# Shaping a nanobody against an ANTAR domain protein

The target was an ANTAR domain-containing protein from Streptosporangiales, and the sequence used may represent only one domain of it. The binding site was largely helical, with a short stretch of loop.

Target sequence: MTVPQERDNLDLAATAQEIADGAQAGSLDHAAAASVAITCATTRDLAHARSVLDGVTPDDVRRAALELFERLSVQDGRGPG

Starting nanobody (VHH, 121 residues): EVQLVESGGGLVQPGGSLRLSCAASGFLIEDQYVSWVRQAPGKGLEWIGRIGLGGIASYNPSLKSLVTISRDNSKNTLYLQMNSLRAEDTATYYCATILLDYSTGKWFLYWGQGTTVTVSS

A model of the two together, with the target as the first chain:
């Protein structure tokens, strides 16, 4: 049985940065993706990253960032095991 | 009070090198992950890398060979060394950290004011 590799903060940061790079500067999509990338890179675990994202302003960026963060966390297809 | 102050930016020629500094106050830099981030004119934010516990740095894979992050704990200061600079490295460079605000119980991302690097011949 192969244990799935846990997604870590740096994996999410790299993925979010690629998304930010593809978004228009000044757009909601860019602000959300950049927030996820910087937050994941700057925290020690995903629980702390999520807590930081919950404090992002303005509210529309926060909601988009949390939505993206949760989507990326699920995309590895495995929960904690 | 938490404060981050970037310095060392300026005008450099292509191919040149530059070391940026981030002086921290209100927290010990050795206790936190601290990131470098940049924003080119008219572009979005780009994460460069971070330094964390034990002084171990990790980098955005697309920038890994171009930059080196280090710190001096006795000066509570973070550094970004950039080599072989190109026009696309023109940007405002920021350092950032995440700290718990004990009055609210929430984690906040703190930024410096930025320092501007212009690469032009």
């Amino acid at each position: 049985m192969t244990v799935p590799q846990e997604r870590d903060n740096l994996d999410l940061a790299a993925t979010a940065q690629e998304i930010a790079d593809g978004a228009q500067a000044g757009s909601l999509d860019h602000a959300a993706a950049a927030s996820v990338a910087i937050t994941c890179a700057t925290t020690r675990d995903l629980a702390h990253a999520r807590s930081v994202l919950d404090g992002v302003t303005p509210d529309d960026v926060r909601r988009a960032a949390l939505e993206l963060f949760e989507r990326l966390s699920v995309q590895d297809g495995r929960g904690p095991g | 009070e938490v404060q981050l102050v970037e310095s060392g930016g300026g005008l450099v020629q292509p191919g040149g090198s530059l070391r940026l500094s981030c002086a921290a106050s209100g927290f010990l830099i050795e206790d936190q992950y601290v990131s470098w981030v940049r924003q080119a004119p008219g572009k979005g934010l780009e994460w460069i890398g971070r330094i964390g516990l034990g002084g171990i740095a990790s980098y955005n894979p697309s920038l890994k060979s171009l930059v080196t992050i280090s710190r001096d704990n006795s000066k509570n200061t973070l550094y970004l060394q950039m080599n072989s600079l190109r026009a696309e490295d023109t940007a405002t460079y920021y350092c950032a950290t995440i700290l718990l605000d004990y009055s609210t119980g929430k984690w906040f991302l703190y930024w410096g004011q930025g320092t501007t690097v212009t690469v032009s011949s």

All structures and binding effects described here were computed, not measured. Residues are numbered sequentially along each chain rather than by an antibody scheme, and belong to the binder unless labelled as the target's. Each candidate was made from the best design so far, the incumbent, and its substitutions were carried forward only if it replaced that design.

## Candidate 1

When Q32W, R50E, L53Y and A96T were introduced, the predicted verdict for binding was impairment. R50, in CDR2, had rested against target L10 and hydrogen-bonded to the backbone of target A41. Glutamate is shorter and cannot donate such a bond, which may have mattered, but the variant could not be placed reliably on the target.

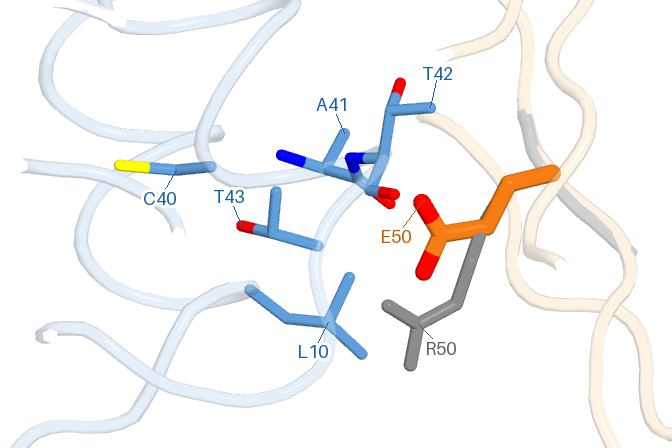
R50E overlaid on the incumbent's pose near target L10 and A41, with the old side chain gray, the new one orange and target residues blue. Throughout, dashed lines are the polar contacts of just the one model drawn; the text counts only contacts that most of the models share.

## Candidate 2

The S58G, I98V variant was set against the incumbent, and its computed binding was far superior. Glycine in CDR2 gave up most of the contact with target L10. Valine in CDR3 left target T39 but kept target T42, T43 and V52. Although some contacts elsewhere lapsed, S35 and L109 gained packing against target T42, and R50 against target A41. The smaller residues may have allowed closer seating, and both were carried forward.

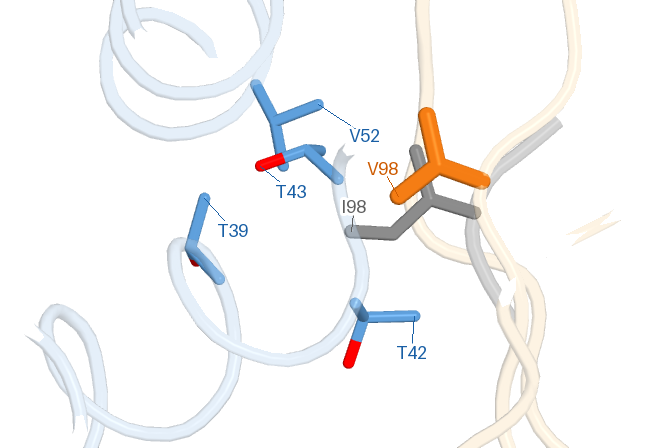
I98V beside target T39, T42, T43 and V52.

## Candidate 3

With Y33R and L53I, affinity was expected to decrease sharply. Y33, in CDR1, had hydrogen-bonded to target E6 and lain against target T42 and R44. Arginine formed a salt bridge with target E6 but brought its positive charge near target R44, a repulsion that may have outweighed the gain. I53 only grazed target E6.

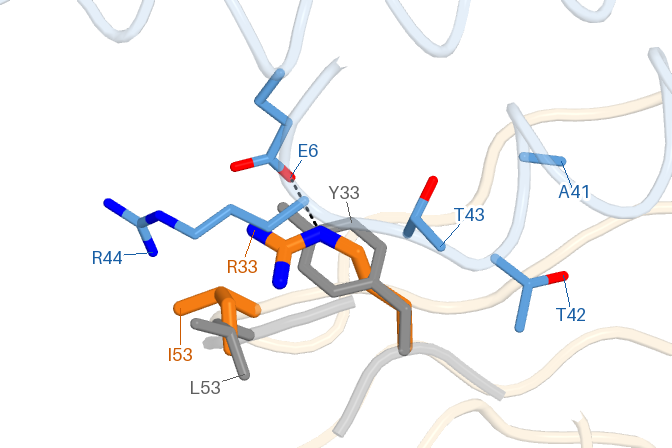
Y33R and L53I near target E6, T42 and R44.

## Candidate 4

Swapping in G58S, V98S, Y102S and W107H left a much weaker predicted binder, with no dependable model of the complex. V98 had nestled against target T42, T43 and V52, and W107 against target H48. Smaller, more polar replacements plausibly removed useful nonpolar surface from CDR3.

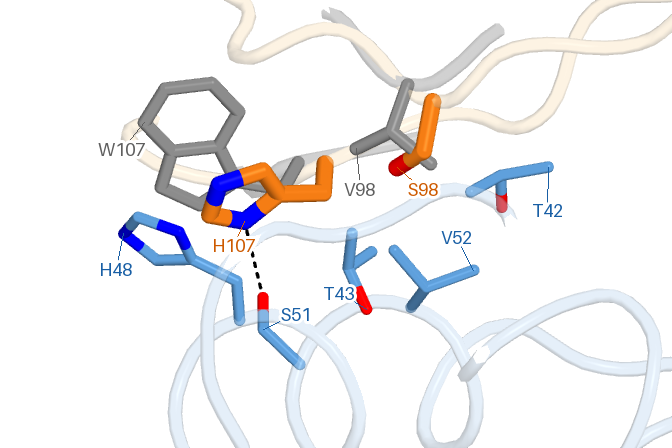
W107H and V98S near target T42, H48 and V52.

## Candidate 5

Y33E with S35K yielded a binder modelled to grip the target far less firmly. Its placement was uncertain. The small S35 had hydrogen-bonded to target T42, where lysine may not have fitted, and glutamate removed the aromatic ring that had met target T42 and R44.

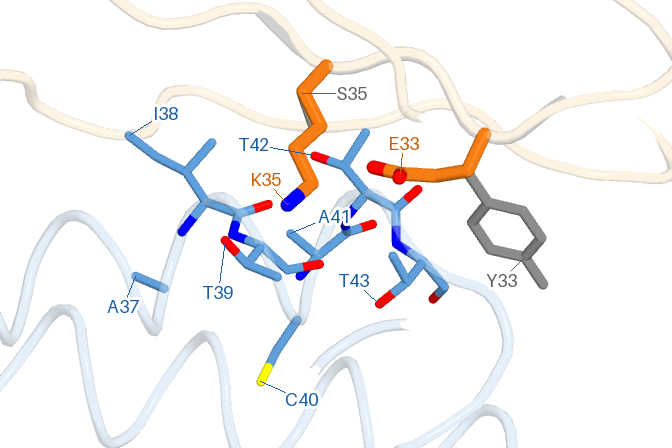
Y33E and S35K overlaid on the incumbent's pose near target I38, A41 and T42.

## Candidate 6

The combination of Y33T, L53Y, T97H and V98F seemed, by computation, highly unfavorable to binding. No trustworthy pose emerged. Phenylalanine may have crowded the space that valine had occupied between target T42, T43 and V52, while threonine probably lacked tyrosine's reach to target E6.

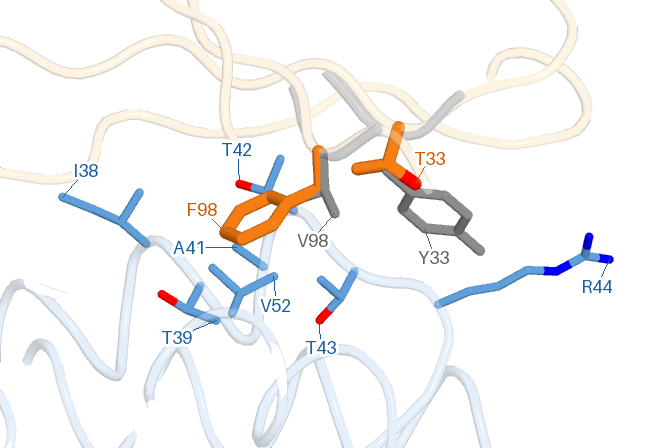
V98F and Y33T overlaid on the incumbent's pose near target T42, R44 and V52.

## Candidate 7

When Y33E and S35P were introduced, the predicted verdict was severe impairment, and the new contacts could not be established. Proline removed the hydroxyl of S35, a hydrogen-bonding partner of target T42, and may have distorted the strand. Glutamate placed an acid where tyrosine had bonded to the acidic target E6.

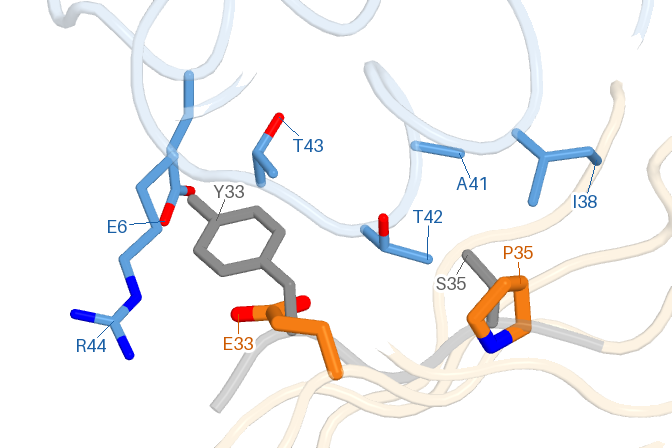
Y33E and S35P near target E6, T42 and R44.

## Candidate 8

The R50H, V98I, F108L, L109F variant was compared with the incumbent, and its modelled binding was far inferior. Histidine kept the backbone bond to target A41 but lost target L10. I98 reached target T39 again, position 109 shifted from target T42 to I38, and position 108 stayed out of steady contact. S35 also lost its packing against target T42, suggesting a poorer fit around that threonine.

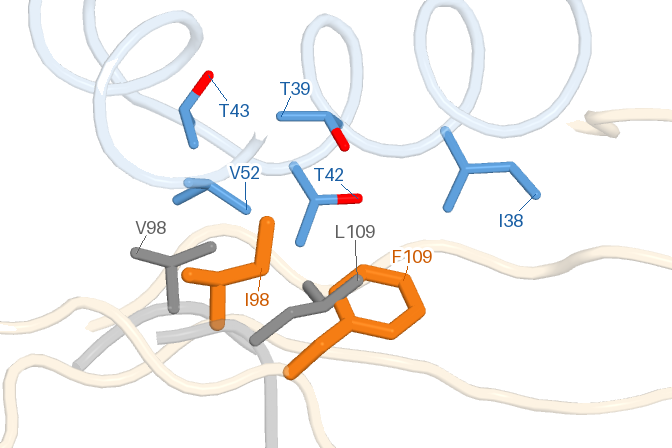
V98I and L109F near target I38, T39, T42 and V52.

## Candidate 9

With R50S and F108Y, predicted affinity fell steeply, and the binder had no reliable placement. F108 had made no steady target contact, so the likelier cause was serine's inability to span target L10 and A41 as arginine had.

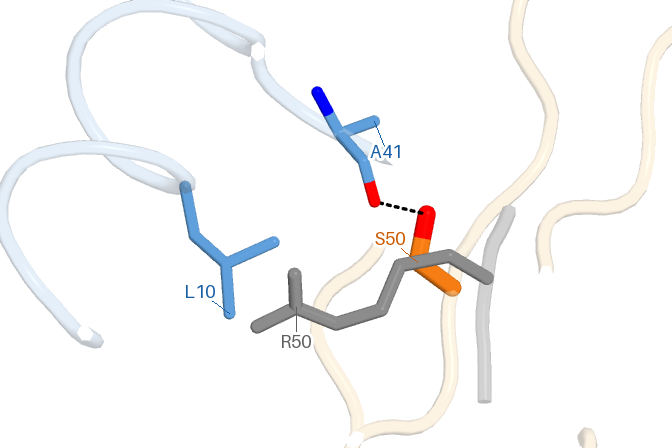
R50S beside target L10 and A41.

## Candidate 10

Swapping in Y33F and V98I left a binder computed to be much weaker. Phenylalanine still lay against target T42 and R44 but lacked the hydroxyl that had bonded to target E6. Isoleucine added contact with target T39, while L109 lost target T42. Either conservative change could have been responsible.

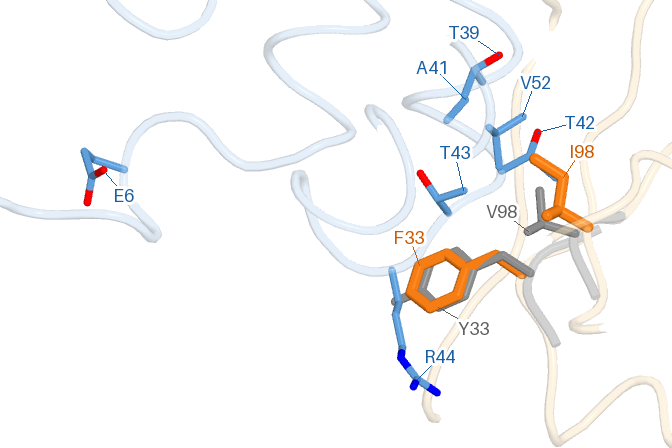
Y33F and V98I near target E6, T39, T42 and R44.

## Candidate 11

K106R with W107P yielded a binder predicted to grip the target more firmly. Tryptophan had engaged only target H48, whereas proline fitted against target H48, S51 and V52. R106 merely brushed target S51, so the compact proline seemed the likelier contributor. Both substitutions passed into the new incumbent.

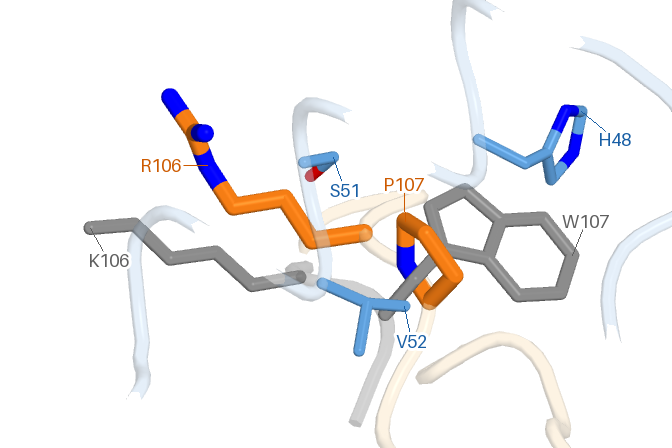
W107P and K106R near target H48, S51 and V52.

## Candidate 12

Q32Y and Y33G, placed in this incumbent, appeared strongly unfavorable to predicted binding. Q32 had hydrogen-bonded to target R44, and Y33 had covered target T42, T43 and R44. No credible pose resulted, but glycine, having no side chain, probably left that patch uncovered.

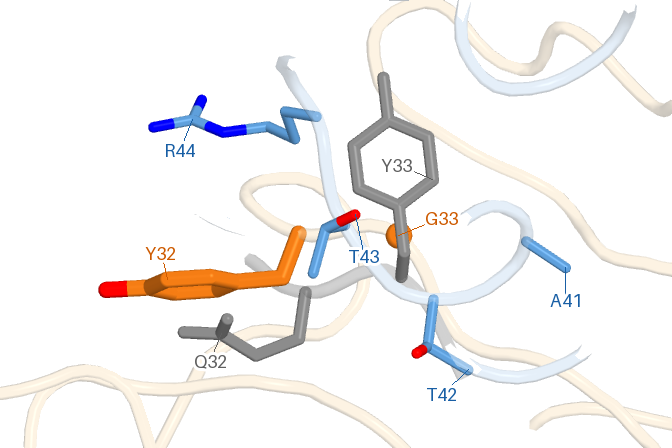
Y33G and Q32Y near target T42, T43 and R44.

## Candidate 13

When D31Q, Y33W, G58M and L100H were introduced, the computed verdict was marked impairment. D31, G58 and L100 had only skimmed target R44, L10 and H48, respectively, while Y33 had sat against target T42 through R44. Extra bulk at positions 33 and 58 may have obstructed binding, though no reliable structure showed this.

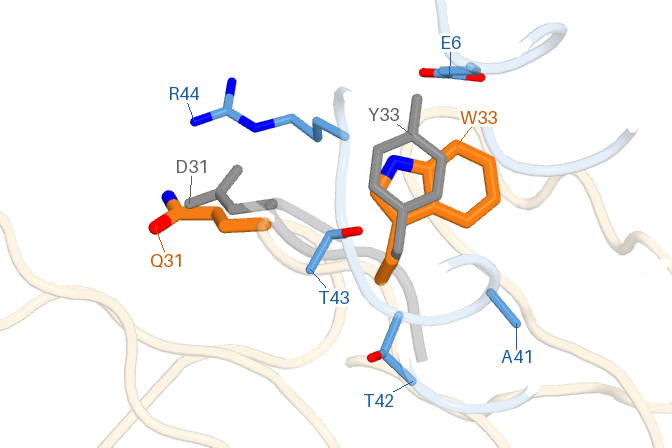
Y33W and D31Q near target E6, T42 and R44.

## Candidate 14

The Y33P, S35R, P107I, L109I variant was set against the incumbent, and its predicted binding was far inferior. Y33, S35 and L109 had all converged on target T42, and P107 had met the helix bearing target H48. Replacing so much around one threonine was a plausible cause, but the new geometry remained unresolved.

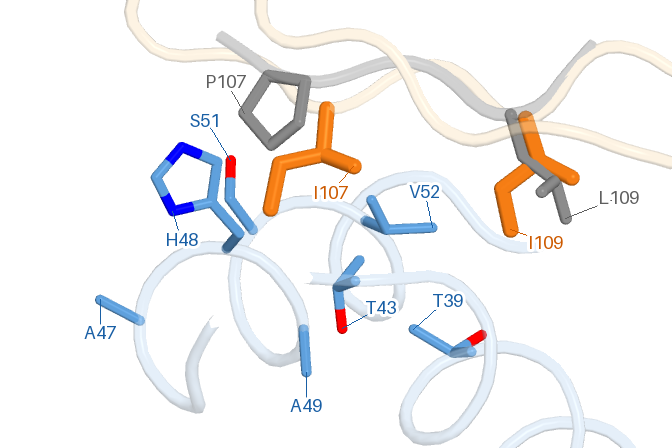
P107I and L109I overlaid on the incumbent's pose near target T39, H48, S51 and V52.

## Candidate 15

With V98L and P107V, affinity was expected to drop greatly, and no convincing pose was found. Both original residues had touched target V52, and both replacements were nonpolar. Shape therefore seemed the problem, perhaps the extra length of leucine beside target T42 and T43.

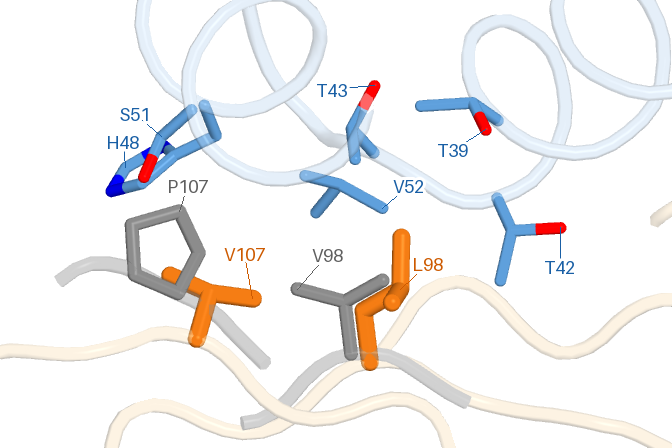
V98L and P107V near target T42, T43, H48 and V52.

## Candidate 16

Swapping in V98A, P107I, F108M and L109M left a stronger predicted binder, which became the incumbent. Alanine retained only light contact with target T42, T43 and V52, while M109 held target T42 and added target V52. I107 preserved proline's contacts and gained a backbone hydrogen bond to target S51, possibly through the amide hydrogen that proline lacks. M108 remained marginal, and framework N60 gained contact with target Q17.

No single substitution could be credited. P107I had also appeared in candidate 14, so its presence alone did not ensure a gain.

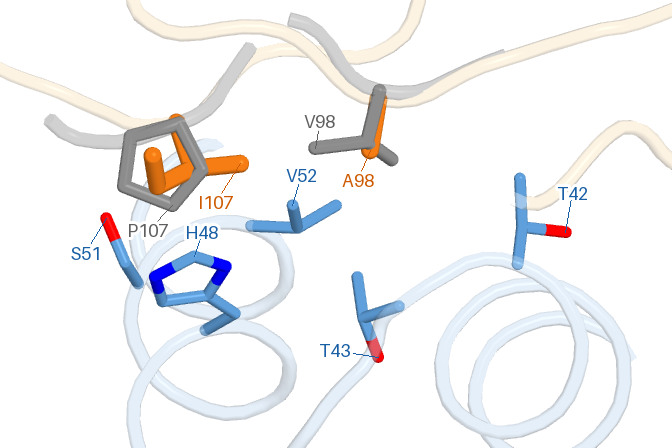
P107I and V98A near target T42, H48, S51 and V52.

## Candidate 17

Y33F, I56L, G58P and I107W yielded a binder modelled to grip less firmly. Phenylalanine again forfeited the hydrogen bond to target E6, and tryptophan lost target V52. P58 pressed against target L10 while framework W47 lost target L10 and A13, hinting that filling this space disturbed neighboring packing. The D31 backbone bond to target R44 also disappeared, and L56 made no steady contact.

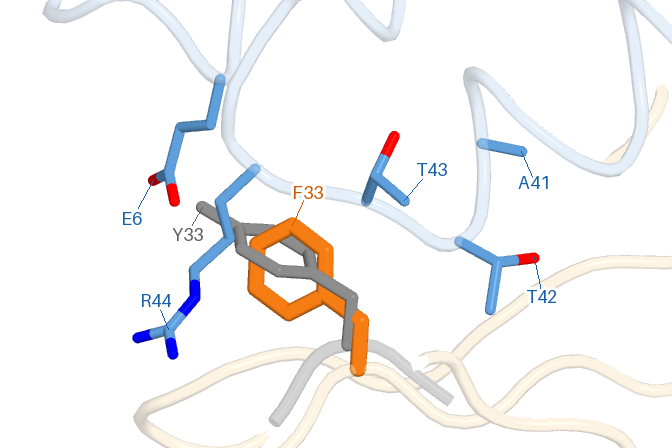
Y33F beside target E6, T42 and R44.

## Candidate 18

R50T with I107M seemed very unfavorable to computed binding. Threonine still touched target A41 but lost both the bond to its backbone and the contact with target L10. Methionine kept target H48 and S51 but not V52. Either set of losses might explain the decline.

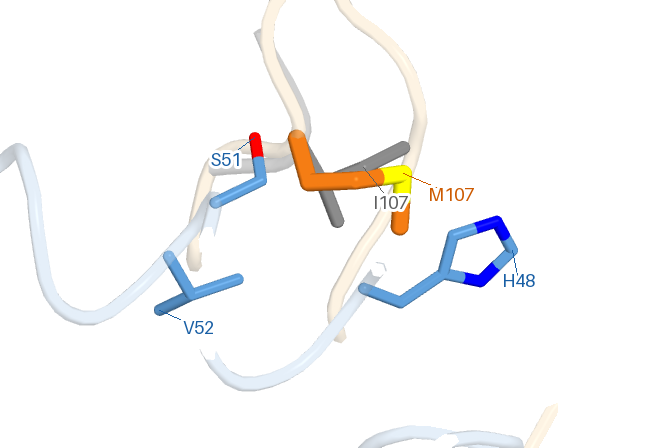
I107M beside target H48, S51 and V52.

## Candidate 19

When R50N, G58V, Y59W and I107R were introduced, the predicted verdict was substantial impairment. Asparagine kept the bond to target A41 without arginine's packing, and R107 kept the bond to target S51 but packed only against target H48. V58 met target L10, and W59 made no steady contact. Framework contacts with target I38, Q17 and D21 were also lost. The surviving hydrogen bonds apparently could not compensate.

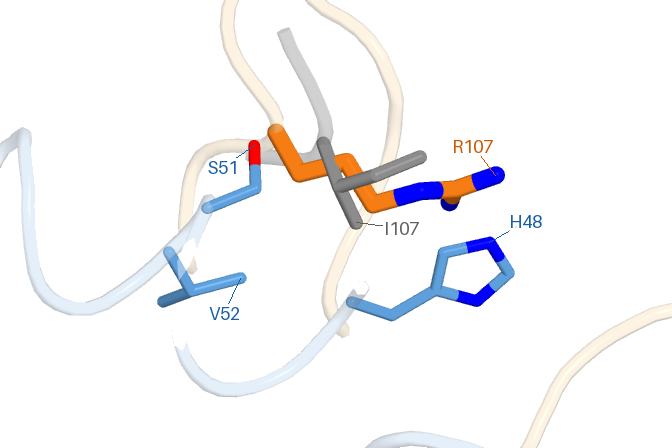
I107R beside target H48, S51 and V52.

## What the target favored

The best design was candidate 16, which carried S58G, I98A, K106R, W107I, F108M and L109M relative to the start. Its predicted binding was far better than that of the starting nanobody, and its interface was modelled with confidence.

Final sequence: EVQLVESGGGLVQPGGSLRLSCAASGFLIEDQYVSWVRQAPGKGLEWIGRIGLGGIAGYNPSLKSLVTISRDNSKNTLYLQMNSLRAEDTATYYCATALLDYSTGRIMMYWGQGTTVTVSS

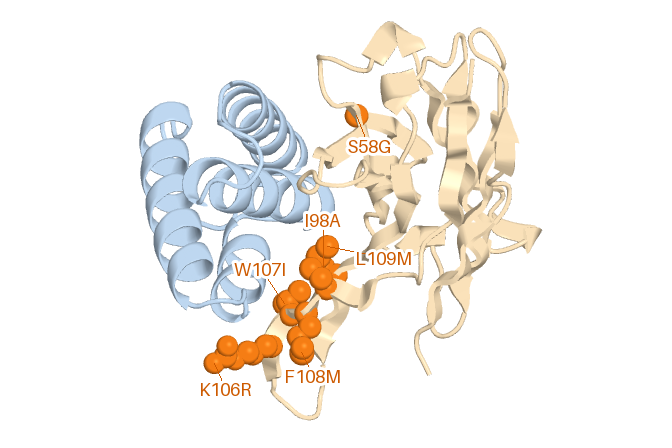
The whole final complex, with the target pale blue, the binder pale orange and side chains that differ from the start as orange spheres.

The predictions favored a close fit around target A41 through R44. Tyrosine at position 33 supplied a ring for target T42 and R44 and a hydroxyl for target E6. A small serine at 35 bonded to target T42, and a long arginine at 50 combined packing against target L10 with a bond to the backbone of target A41. The unvaried framework also carried much of the interface: V37, L45, W47 and W111 surrounded target I38, while W47 and S62 bonded to target Q17 and D21, respectively.

Around this core, the predictions favored glycine at 58, alanine or valine at 98, and nonpolar residues reaching target V52, best represented by isoleucine at 107 with methionine at 109. They disfavored replacing Y33, S35 or R50, enlarging position 58 or 98, and bringing positive charge near target R44. Because every candidate combined substitutions, these preferences were inferences from combinations rather than isolated effects.